Target, human lysosomal thioesterase PPT2: SYKPVIVVHGLFDSSYSFRHLLEYINETHPGTVVTVLDLFDGRESLRPLWEQVQGFREAVVPIMAKAPQGVHLICYSQGGLVCRALLSVMDDHNVDSFISLSSPQMGQYGDTDYLKWLFPTSMRSNLYRICYSPWGQEFSICNYWHDPHHDDLYLNASSFLALINGERDHPNATVWRKNFLRVGHLVLIGGPDDGVITPWQSSFFGFYDANETVLEMEEQLVYLRDSFGLKTLLARGAIVRCPMAGISHTAWHSNRTLYETCIEPWLS

Starting antibody Fv (each chain numbered sequentially; H: heavy, L: light, target residues unprefixed): VH: QVQLVQSGAEVKKPGSSVKVSCKASGGTFSDYAISWVRQAPGQGLEYLGYIIPIFGTARYNEKFKGRVTITADKSTSTAYMELSSLRSEDTAVYYCARGPGFSDFWEGYFDYWGQGTMVTVSS VL: DVVMTQSPLSLPVTLGQPASISCRSSQSLVYRDGNTYLYWFQQRPGQSPRRLIYKVSNRDSGVPDRFSGSGSGTDFTLKISRVEAEDVGVYYCMQGTHWPYTFGQGTKLEIK

Computed backbone of the complex, before any changes:
């Protein structure tokens, strides 16, 4: 039988968005128990990411306990950051495949139409003023905002992303790395036509330098220092990169070709 | 222009609870935090907590943990503060105040205040 | 909690003379982003508080330029260059760097 699958949605999302993904899983892996977690839906997804991690931790514990052989995570958009932090804080998780579906893993630096209702008067070059304040860090979007032109502010003020990436010292960093490394596979999915994740390479742990030139995962300090285990996972052959063009941000969980190519092989 | 209008004065007995309302107008209610601050007669200001209406998430001063509940109703643009297990020491004017917002410059806390609501706790 | 200590608690001033109010915090108010979240409020008799100064030295719109704020770290000052009759009231400092947010005990400014 197949391992249970836990689905964690993204910003402004709901469980209904995953109905096609559920159909694909049922067709290719019949009998698989799939749970789409119904927490922090819609506007609730703007709550601080550590609060969301705590709530999702409470929800996954009974599911994991019923499946001692392991589970899989499919984590979409902002949900991929929640899931990565979850894997770091749980010393008893039994996750085999962590499938990160177009998630801003190295952060976000885009003021797309998707975000304008929150920041209607601000441009991406100015959001650092609110996002790195004590107030701004109470909003999930600001927890992973990564302004490459104010990297010192990001490194010092980020309450979430800089910590889980090991970019700022934290007493739990060694334990978080150990816990994250217990995952069987890290499956990175994203593409150039996403339209929301900026740069789209953030889904593959790439990000801008100060000139807005994208440095790939292997050029990042967090990889080179192996801060949370990326270099170790790559050396084990545990990182799968599955880029796909032609898919917009809201279509990743409803594209059959994407499912068959990038997701299906990892749902043992 | 943002305006915060609070409910009227209340007289309560020890051990009961009070719920004070704060109706916002002249801005987008869900964009701003609403904070609650009190002032005992002849005394200074004391911070109770806030709510972020768009999230429904509240944060409380631990001094009041278990006794204060802050909520918001976005459909009426109204925030509420409920204080339970009232004591005579809770006699105070209770203010709501606007915190940082998404739509405007986010430089300050408490740039707009309600008129205050006197809550008297006496046996 | 961060303790905010104001001095003096009572400040009688002659019209037209300067006034100075001190505020000291028990911890640095510099946040990780390099900003200092120190605020000044004025409460006129019978009224709600009104914000005068945000982030140490920035005057709010409509606040006369005779009001100025200064300081760093743990020591802060509100100055009124020429006190006017309308300045009567209680002045509070507040810190927004550390949760929970805390106020000074207040300085009552009176015309003598």
């Amino acid at each position: 039988s197949y391992k249970p699958v836990i689905v964690v949605h993204g910003l402004f999302d709901s469980s209904y968005s995953f109905r096609h993904l559920l159909e694909y899983i049922n067709e290719t892996h019949p009998g698989t128990v799939v749970t789409v977690l119904d927490l922090f839906d819609g506007r609730e997804s703007l709550r601080p990411l550590w609060e969301q991690v705590q709530g999702f931790r409470e929800a996954v514990v009974p599911i994991m306990a019923k499946a001692p052989q392991g589970v899989h995570l499919i984590c979409y958009s902002q949900g991929g950051l929640v899931c990565r932090a979850l894997l770091s804080v749980m010393d008893d998780h039994n996750v085999d495949s962590f499938i990160s579906l177009s998630s801003p893993q190295m952060g976000q630096y885009g003021d797309t139409d998707y975000l304008k209702w929150l920041f209607p008067t601000s441009m991406r070059s100015n959001l650092y003023r609110i996002c790195y304040s004590p107030w701004g860090q109470e909003f999930s979007i600001c927890n992973y905002w990564h302004d490459p032109h104010h990297d010192d502010l990001y490194l010092n003020a980020s309450s979430f992303l800089a910590l889980i990436n090991g970019e700022r010292d934290h007493p739990n960093a060694t334990v978080w790395r150990k816990n994250f490394l217990r995952v069987g596979h890290l499956v990175l999915i994203g593409g150039p036509d996403d339209g929301v994740i900026t740069p789209w390479q953030s889904s593959f742990f790439g990000f801008y330098d100060a000139n807005e030139t994208v440095l790939e995962m292997e050029e990042q300090l967090v990889y080179l220092r192996d801060s949370f285990g990326l270099k170790t996972l790559l050396a084990r052959g545990a990182i799968v990169r599955c880029p796909m063009a032609g898919i917009s941000h809201t279509a990743w969980h409803s594209n059959r070709t994407l499912y068959e190519t990038c997701i299906e092989p990892w749902l043992s | 222009q943002v305006q915060l209008v609070q409910s009227g004065a209340e007289v309560k007995k020890p051990g009961s609870s009070v719920k004070v309302s704060c109706k916002a107008s002249g801005g987008t209610f869900s964009d701003y935090a609403i904070s609650w601050v009190r002032q005992a007669p002849g005394q200074g200001l004391e911070y109770l907590g806030y709510i972020i209406p768009i999230f429904g998430t509240a944060r409380y001063n631990e001094k009041f943990k278990g006794r204060v509940t802050i909520t918001a109703d976005k459909s009426t643009s109204t925030a509420y503060m409920e204080l339970s297990s009232l004591r005579s020491e809770d006699t105070a004017v209770y203010y709501c105040a606007r915190g940082p917002g998404f739509s405007d410059f986010w430089e300050g806390y408490f740039d707009y205040w309600g008129q205050g609501t006197m809550v008297t706790v006496s046996s | 909690d961060v303790v905010m200590t104001q001095s003096p608690l009572s400040l009688p001033v002659t019209l037209g003379q300067p006034a100075s109010i001190s505020c000291r915090s028990s911890q640095s108010l510099v946040y990780r982003d390099g900003n200092t979240y120190l605020y000044w409020f004025q409460q006129r008799p019978g009224q709600s508080p009104r914000r005068l100064i945000y982030k140490v030295s920035n005057r709010d719109s409509g606040v006369p330029d005779r009001f100025s704020g200064s300081g760093s770290g743990t020591d802060f000052t509100l100055k009124i260059s020429r006190v006017e009759a309308e300045d009567v009231g209680v002045y509070y400092c507040m810190q927004g760097t550390h949760w929970p947010y805390t106020f000074g005990q207040g300085t009552k400014l009176e015309i003598k």

All structures and binding effects reported here were predicted, not measured.

## Candidate 1

The model suggested that H:G56L with H:F102A left affinity about where it was. In CDR-H3, H:F102 had lain against L118, F119 and F139; in a shifted pose, the alanine met I130, S133 and W135. The H:L56 backbone gained a hydrogen bond to R43, so new contacts may have offset the lost ring.

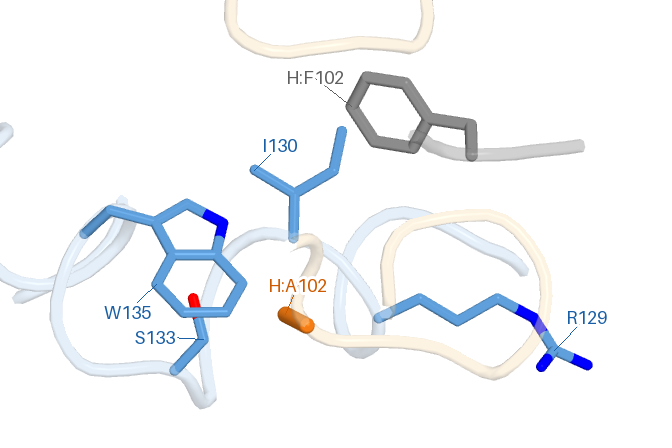
H:F102A near R129, I130, S133 and W135, with the old side chain gray, the new one orange and target residues blue. Here and below, any dashes link polar atoms that lie close in one sampled model; the text counts only contacts that most of the models share.

## Candidate 2

With H:R59K and L:K55E, predicted affinity held, and the parent stayed. Lysine preserved the positive charge at H:59 and its salt bridge to E138. Neither residue at L:55, in CDR-L2, made steady target contact.

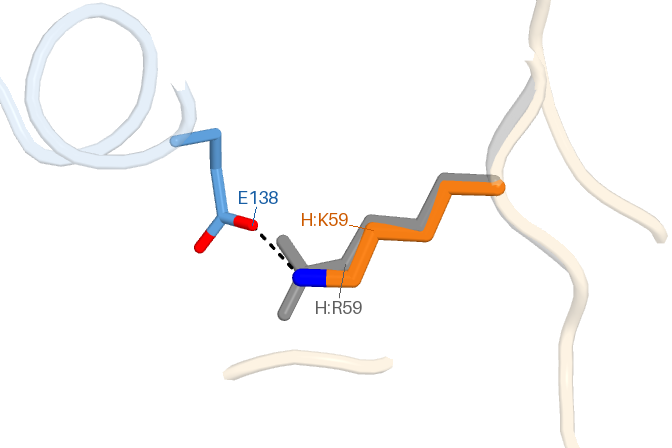
H:R59K beside E138.

## Candidate 3

H:T57I, H:R59K and H:P100L together brought a probable loss in predicted binding. In CDR-H2, H:57 traded a hydrogen bond to R47 for nonpolar contact with L46 and F139, while H:K59 still paired with E138. Leucine at H:100 touched W135 as proline had, but H:A33 lost its contact with that ring.

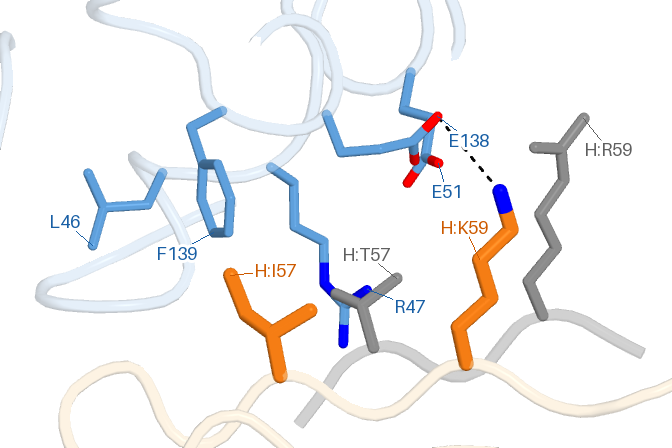
H:T57I and H:R59K with L46, R47, E138 and F139.

## Candidate 4

For the H:T57I and H:R59K variant, predicted binding strength grew greatly, and it became the parent. Isoleucine gave up the R47 hydrogen bond to rest on L46, a good hydrophobic match, and lysine retained the E138 bridge. Since H:R59K had appeared in neutral candidate 2, isoleucine was the likelier source of the gain.

Candidate 3 differed only by H:P100L, which implicated that change in its poorer result. Proline's compact, rigid ring may have shaped CDR-H3 to fit W135.

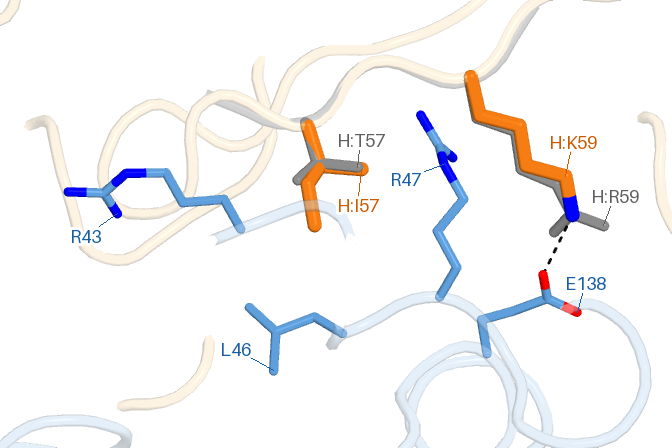
H:T57I and H:R59K with R43, L46, R47 and E138.

## Candidate 5

For this binder, H:F105Y, H:E107S and L:W99R slightly hindered modelled binding. Tyrosine lay against R129 as phenylalanine had, and H:107 had no steady contact in either form. L:R99 added a salt bridge to E138, where tryptophan had lacked a partner. These contacts did not explain the decline.

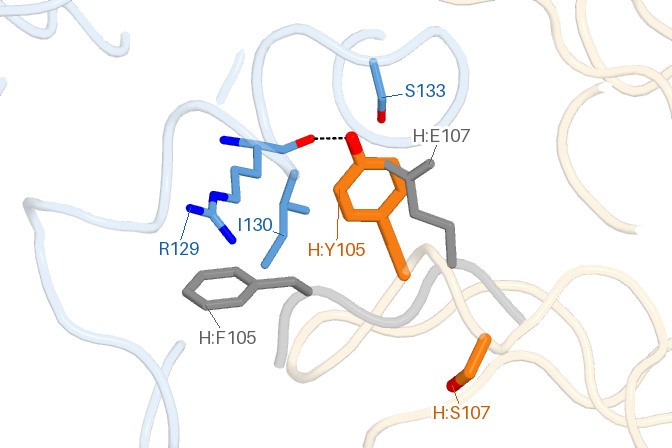
H:F105Y and H:E107S near R129, I130 and S133.

## Candidate 6

The verdict on H:F102R with H:F105H was far worse predicted binding. In the parent, H:F102 sat among F119, I130, W135 and F139, and H:F105 leaned on R129. The candidate could not be placed reliably, so its contacts were unknown. A charge would plausibly be costly in that hydrophobic cluster, though neither change was tested alone.

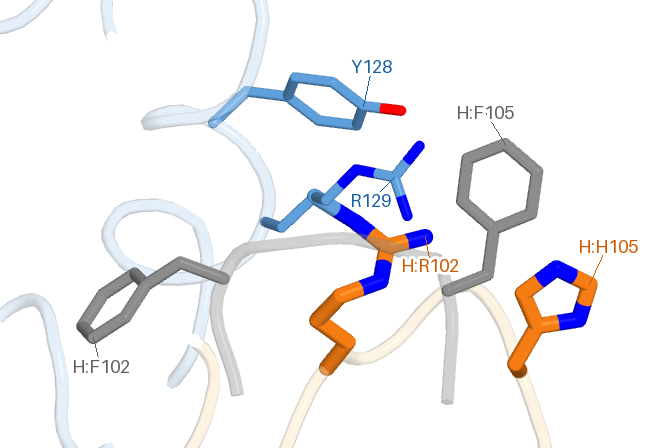
H:F102R and H:F105H with Y128 and R129, the parent overlaid on the new pose.

## Candidate 7

The model suggested that H:S30T with H:I57T left affinity far lower. H:30 had no steady target contact before or after, whereas restoring threonine at H:57 removed the L46 contact without recovering the R47 hydrogen bond. The pose moved and H:F102 came away from W135. This strengthened the case for isoleucine at H:57.

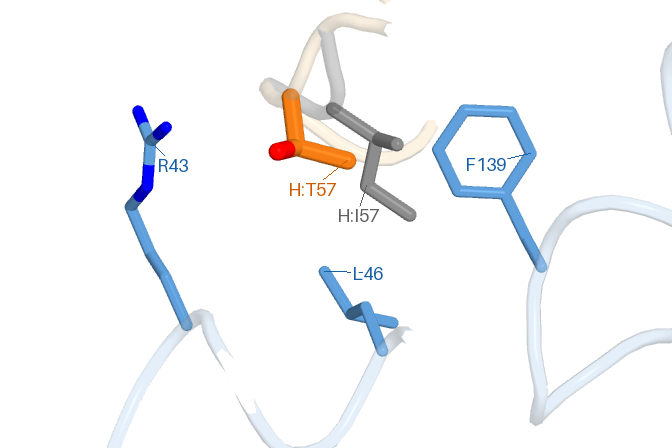
H:I57T near R43, L46 and F139.

## Candidate 8

As a result of H:D31Y, H:I54M and L:G34A, predicted affinity increased slightly, and all three were carried forward. In CDR-H1, tyrosine settled against P120, which aspartate had only grazed. Methionine kept the backbone hydrogen bond to R43 and also reached W117, while L:34 remained without steady contact. Either added patch of nonpolar contact could have supplied the gain.

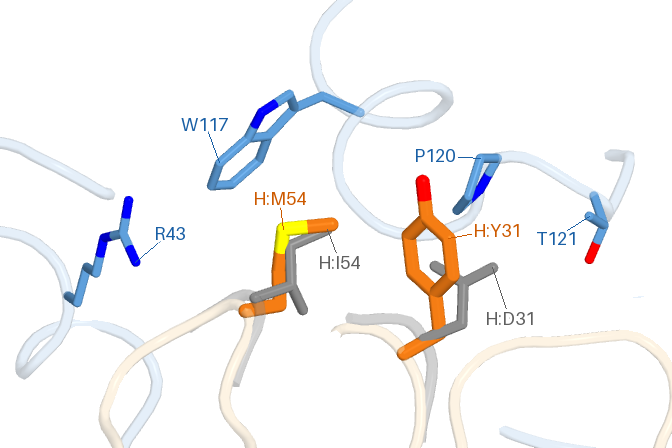
H:I54M and H:D31Y with R43, W117, P120 and T121.

## Candidate 9

H:Y50W made no real difference to predicted complex formation and was not kept. The larger CDR-H2 ring stayed on W135 and extended to F139, but L:D33 lost contact with Y132. The position seemed to accept either aromatic residue.

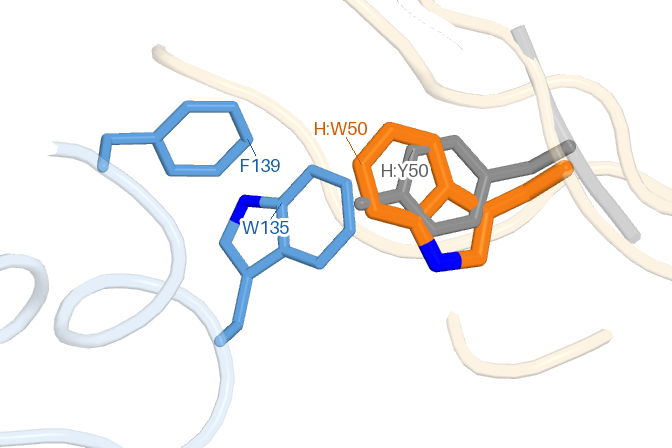
H:Y50W beside W135 and F139.

## Candidate 10

For the H:S103T, H:F105D and L:W99R variant, computed binding strength persisted, and the parent stayed. H:103 only brushed the target in either form, and H:105 had no steady contact before or after. L:R99 again bridged to E138, but H:A33, H:Y50 and H:G101 lost their hold on W135, perhaps cancelling any benefit.

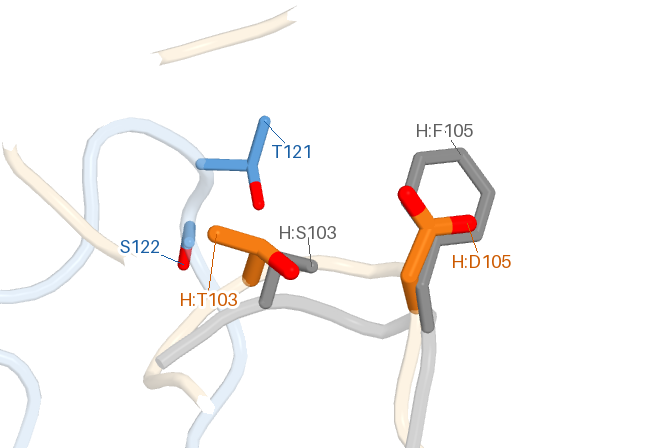
H:S103T and H:F105D near T121 and S122.

## Candidate 11

H:F55Q, H:F102N and H:D104Y severely hindered predicted binding. In the parent, H:F55 covered L46, W117 and L118, H:F102 nestled against F119, W135 and F139, and H:D104 hydrogen-bonded to S122. No dependable pose emerged for the candidate. Replacing two rings with polar amides probably stripped out important hydrophobic contact, although losing the aspartate may also have mattered.

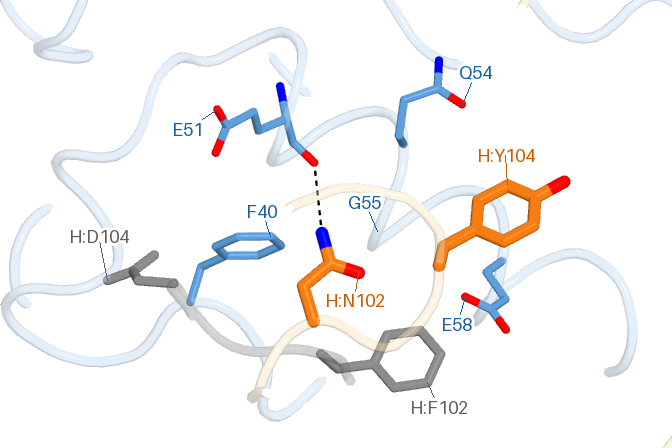
H:F102N and H:D104Y with F40, E51, Q54 and E58, the parent overlaid on the new pose.

## Candidate 12

In a word, the prediction for H:Y50W, H:S103T and L:G96A was neutral, so the parent stood. Tryptophan again added F139, threonine made firmer contact with T121, and L:96 still only skimmed P134. Against these gains, H:M54 lost W117 and L:D33 lost Y132, which may have evened the balance.

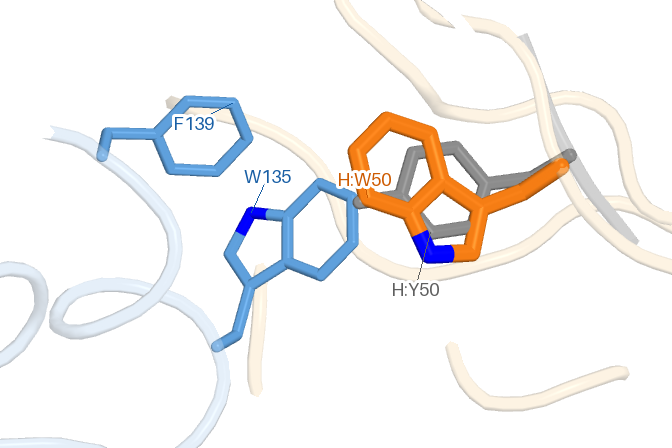
H:Y50W with W135 and F139.

## Candidate 13

The model suggested that L:G96A alone left affinity slightly higher, and this candidate became the parent. Like glycine, alanine at this CDR-L3 position scarcely reached P134, so the contacts offered no explanation. Its methyl group may have steadied the loop, though no benefit had shown alongside the other changes in candidate 12.

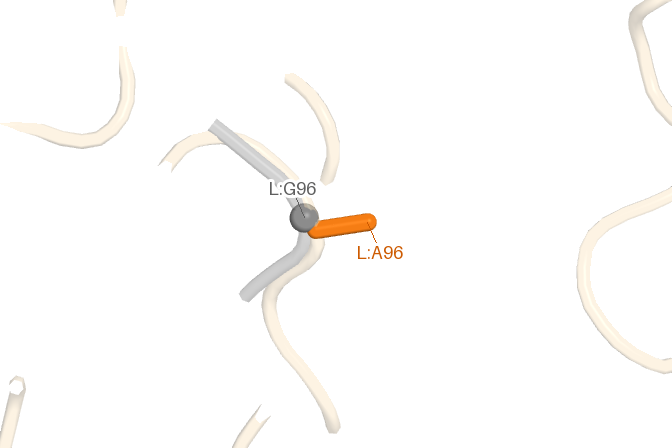
L:G96A, with no target residue near enough to draw.

## Candidate 14

After H:Y50W and L:W99R, predicted affinity held, and neither was kept. H:W50 spanned W135 and F139, while L:R99 gained a salt bridge to E138 and a hydrogen bond to the P134 backbone. Meanwhile H:F55 lost W117 and L:D33 lost Y132, suggesting an exchange of contacts with little net benefit.

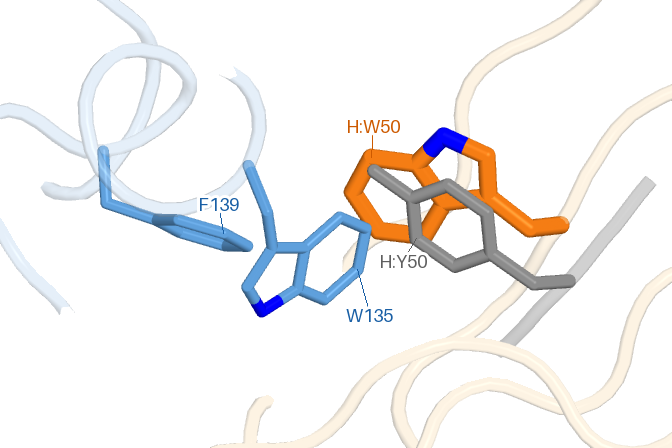
H:Y50W next to W135 and F139.

## Candidate 15

H:Y31I, H:P100F and H:Y109V brought a large loss in predicted binding. H:31 switched from P120 to T121. H:F100 kept contact with W135 and H:V109 met it more closely than tyrosine had, but H:A33, H:Y50 and H:I52 all lost it. As in candidate 3, a bulkier replacement for proline may have disturbed the fit around W135, although here its effect was not isolated.

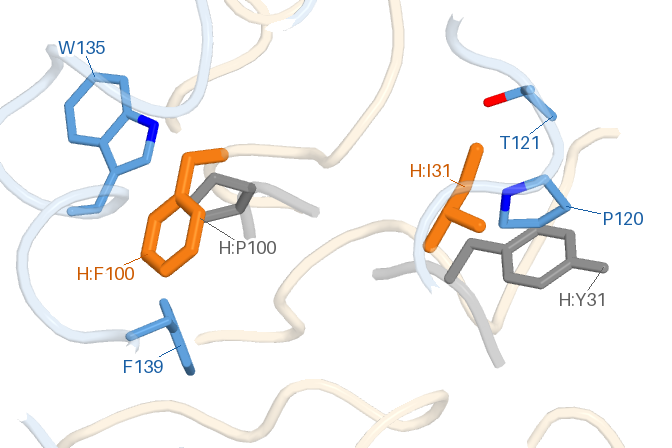
H:Y31I and H:P100F with P120, T121, W135 and F139.

## Final design

Candidate 13 was the best overall, with far better predicted binding than the start. It carried H:D31Y, H:I54M, H:T57I, H:R59K, L:G34A and L:G96A.

Final sequence: VH: QVQLVQSGAEVKKPGSSVKVSCKASGGTFSYYAISWVRQAPGQGLEYLGYIIPMFGIAKYNEKFKGRVTITADKSTSTAYMELSSLRSEDTAVYYCARGPGFSDFWEGYFDYWGQGTMVTVSS VL: DVVMTQSPLSLPVTLGQPASISCRSSQSLVYRDANTYLYWFQQRPGQSPRRLIYKVSNRDSGVPDRFSGSGSGTDFTLKISRVEAEDVGVYYCMQATHWPYTFGQGTKLEIK

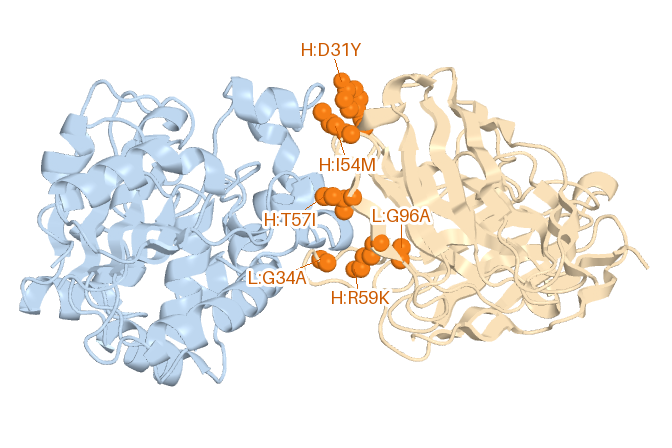
The final complex, with PPT2 pale blue, the binder pale orange and side chains that differ from the start as orange spheres.

## What the predictions favored

The predictions favored hydrophobic coverage of two neighboring patches. W135 and F139 were enclosed by small H:A33, rigid H:P100, aliphatic H:I52 and aromatic H:Y50 and H:F102. L46, W117 and L118 were covered by nonpolar H:M54, H:F55 and H:I57, with isoleucine at H:57 the best-supported improvement.

Around this core, either lysine or arginine at H:59 paired with E138, H:D104 hydrogen-bonded to S122, and L:R32 bonded to the backbone of N156 and A157. Tyrosines lay against target prolines: H:Y31 on P120, and L:Y31 and L:Y37 on P134. Alanine was slightly preferred to glycine at L:96.

The predictions argued against threonine at H:57, bulky residues at H:100 and combinations that put polar or charged side chains at H:55 or H:102, although alanine at H:102 was tolerated alongside H:G56L. Extra contacts from H:Y50W or L:W99R never yielded a better candidate, so preserving the hydrophobic fit appeared to matter more than adding to it.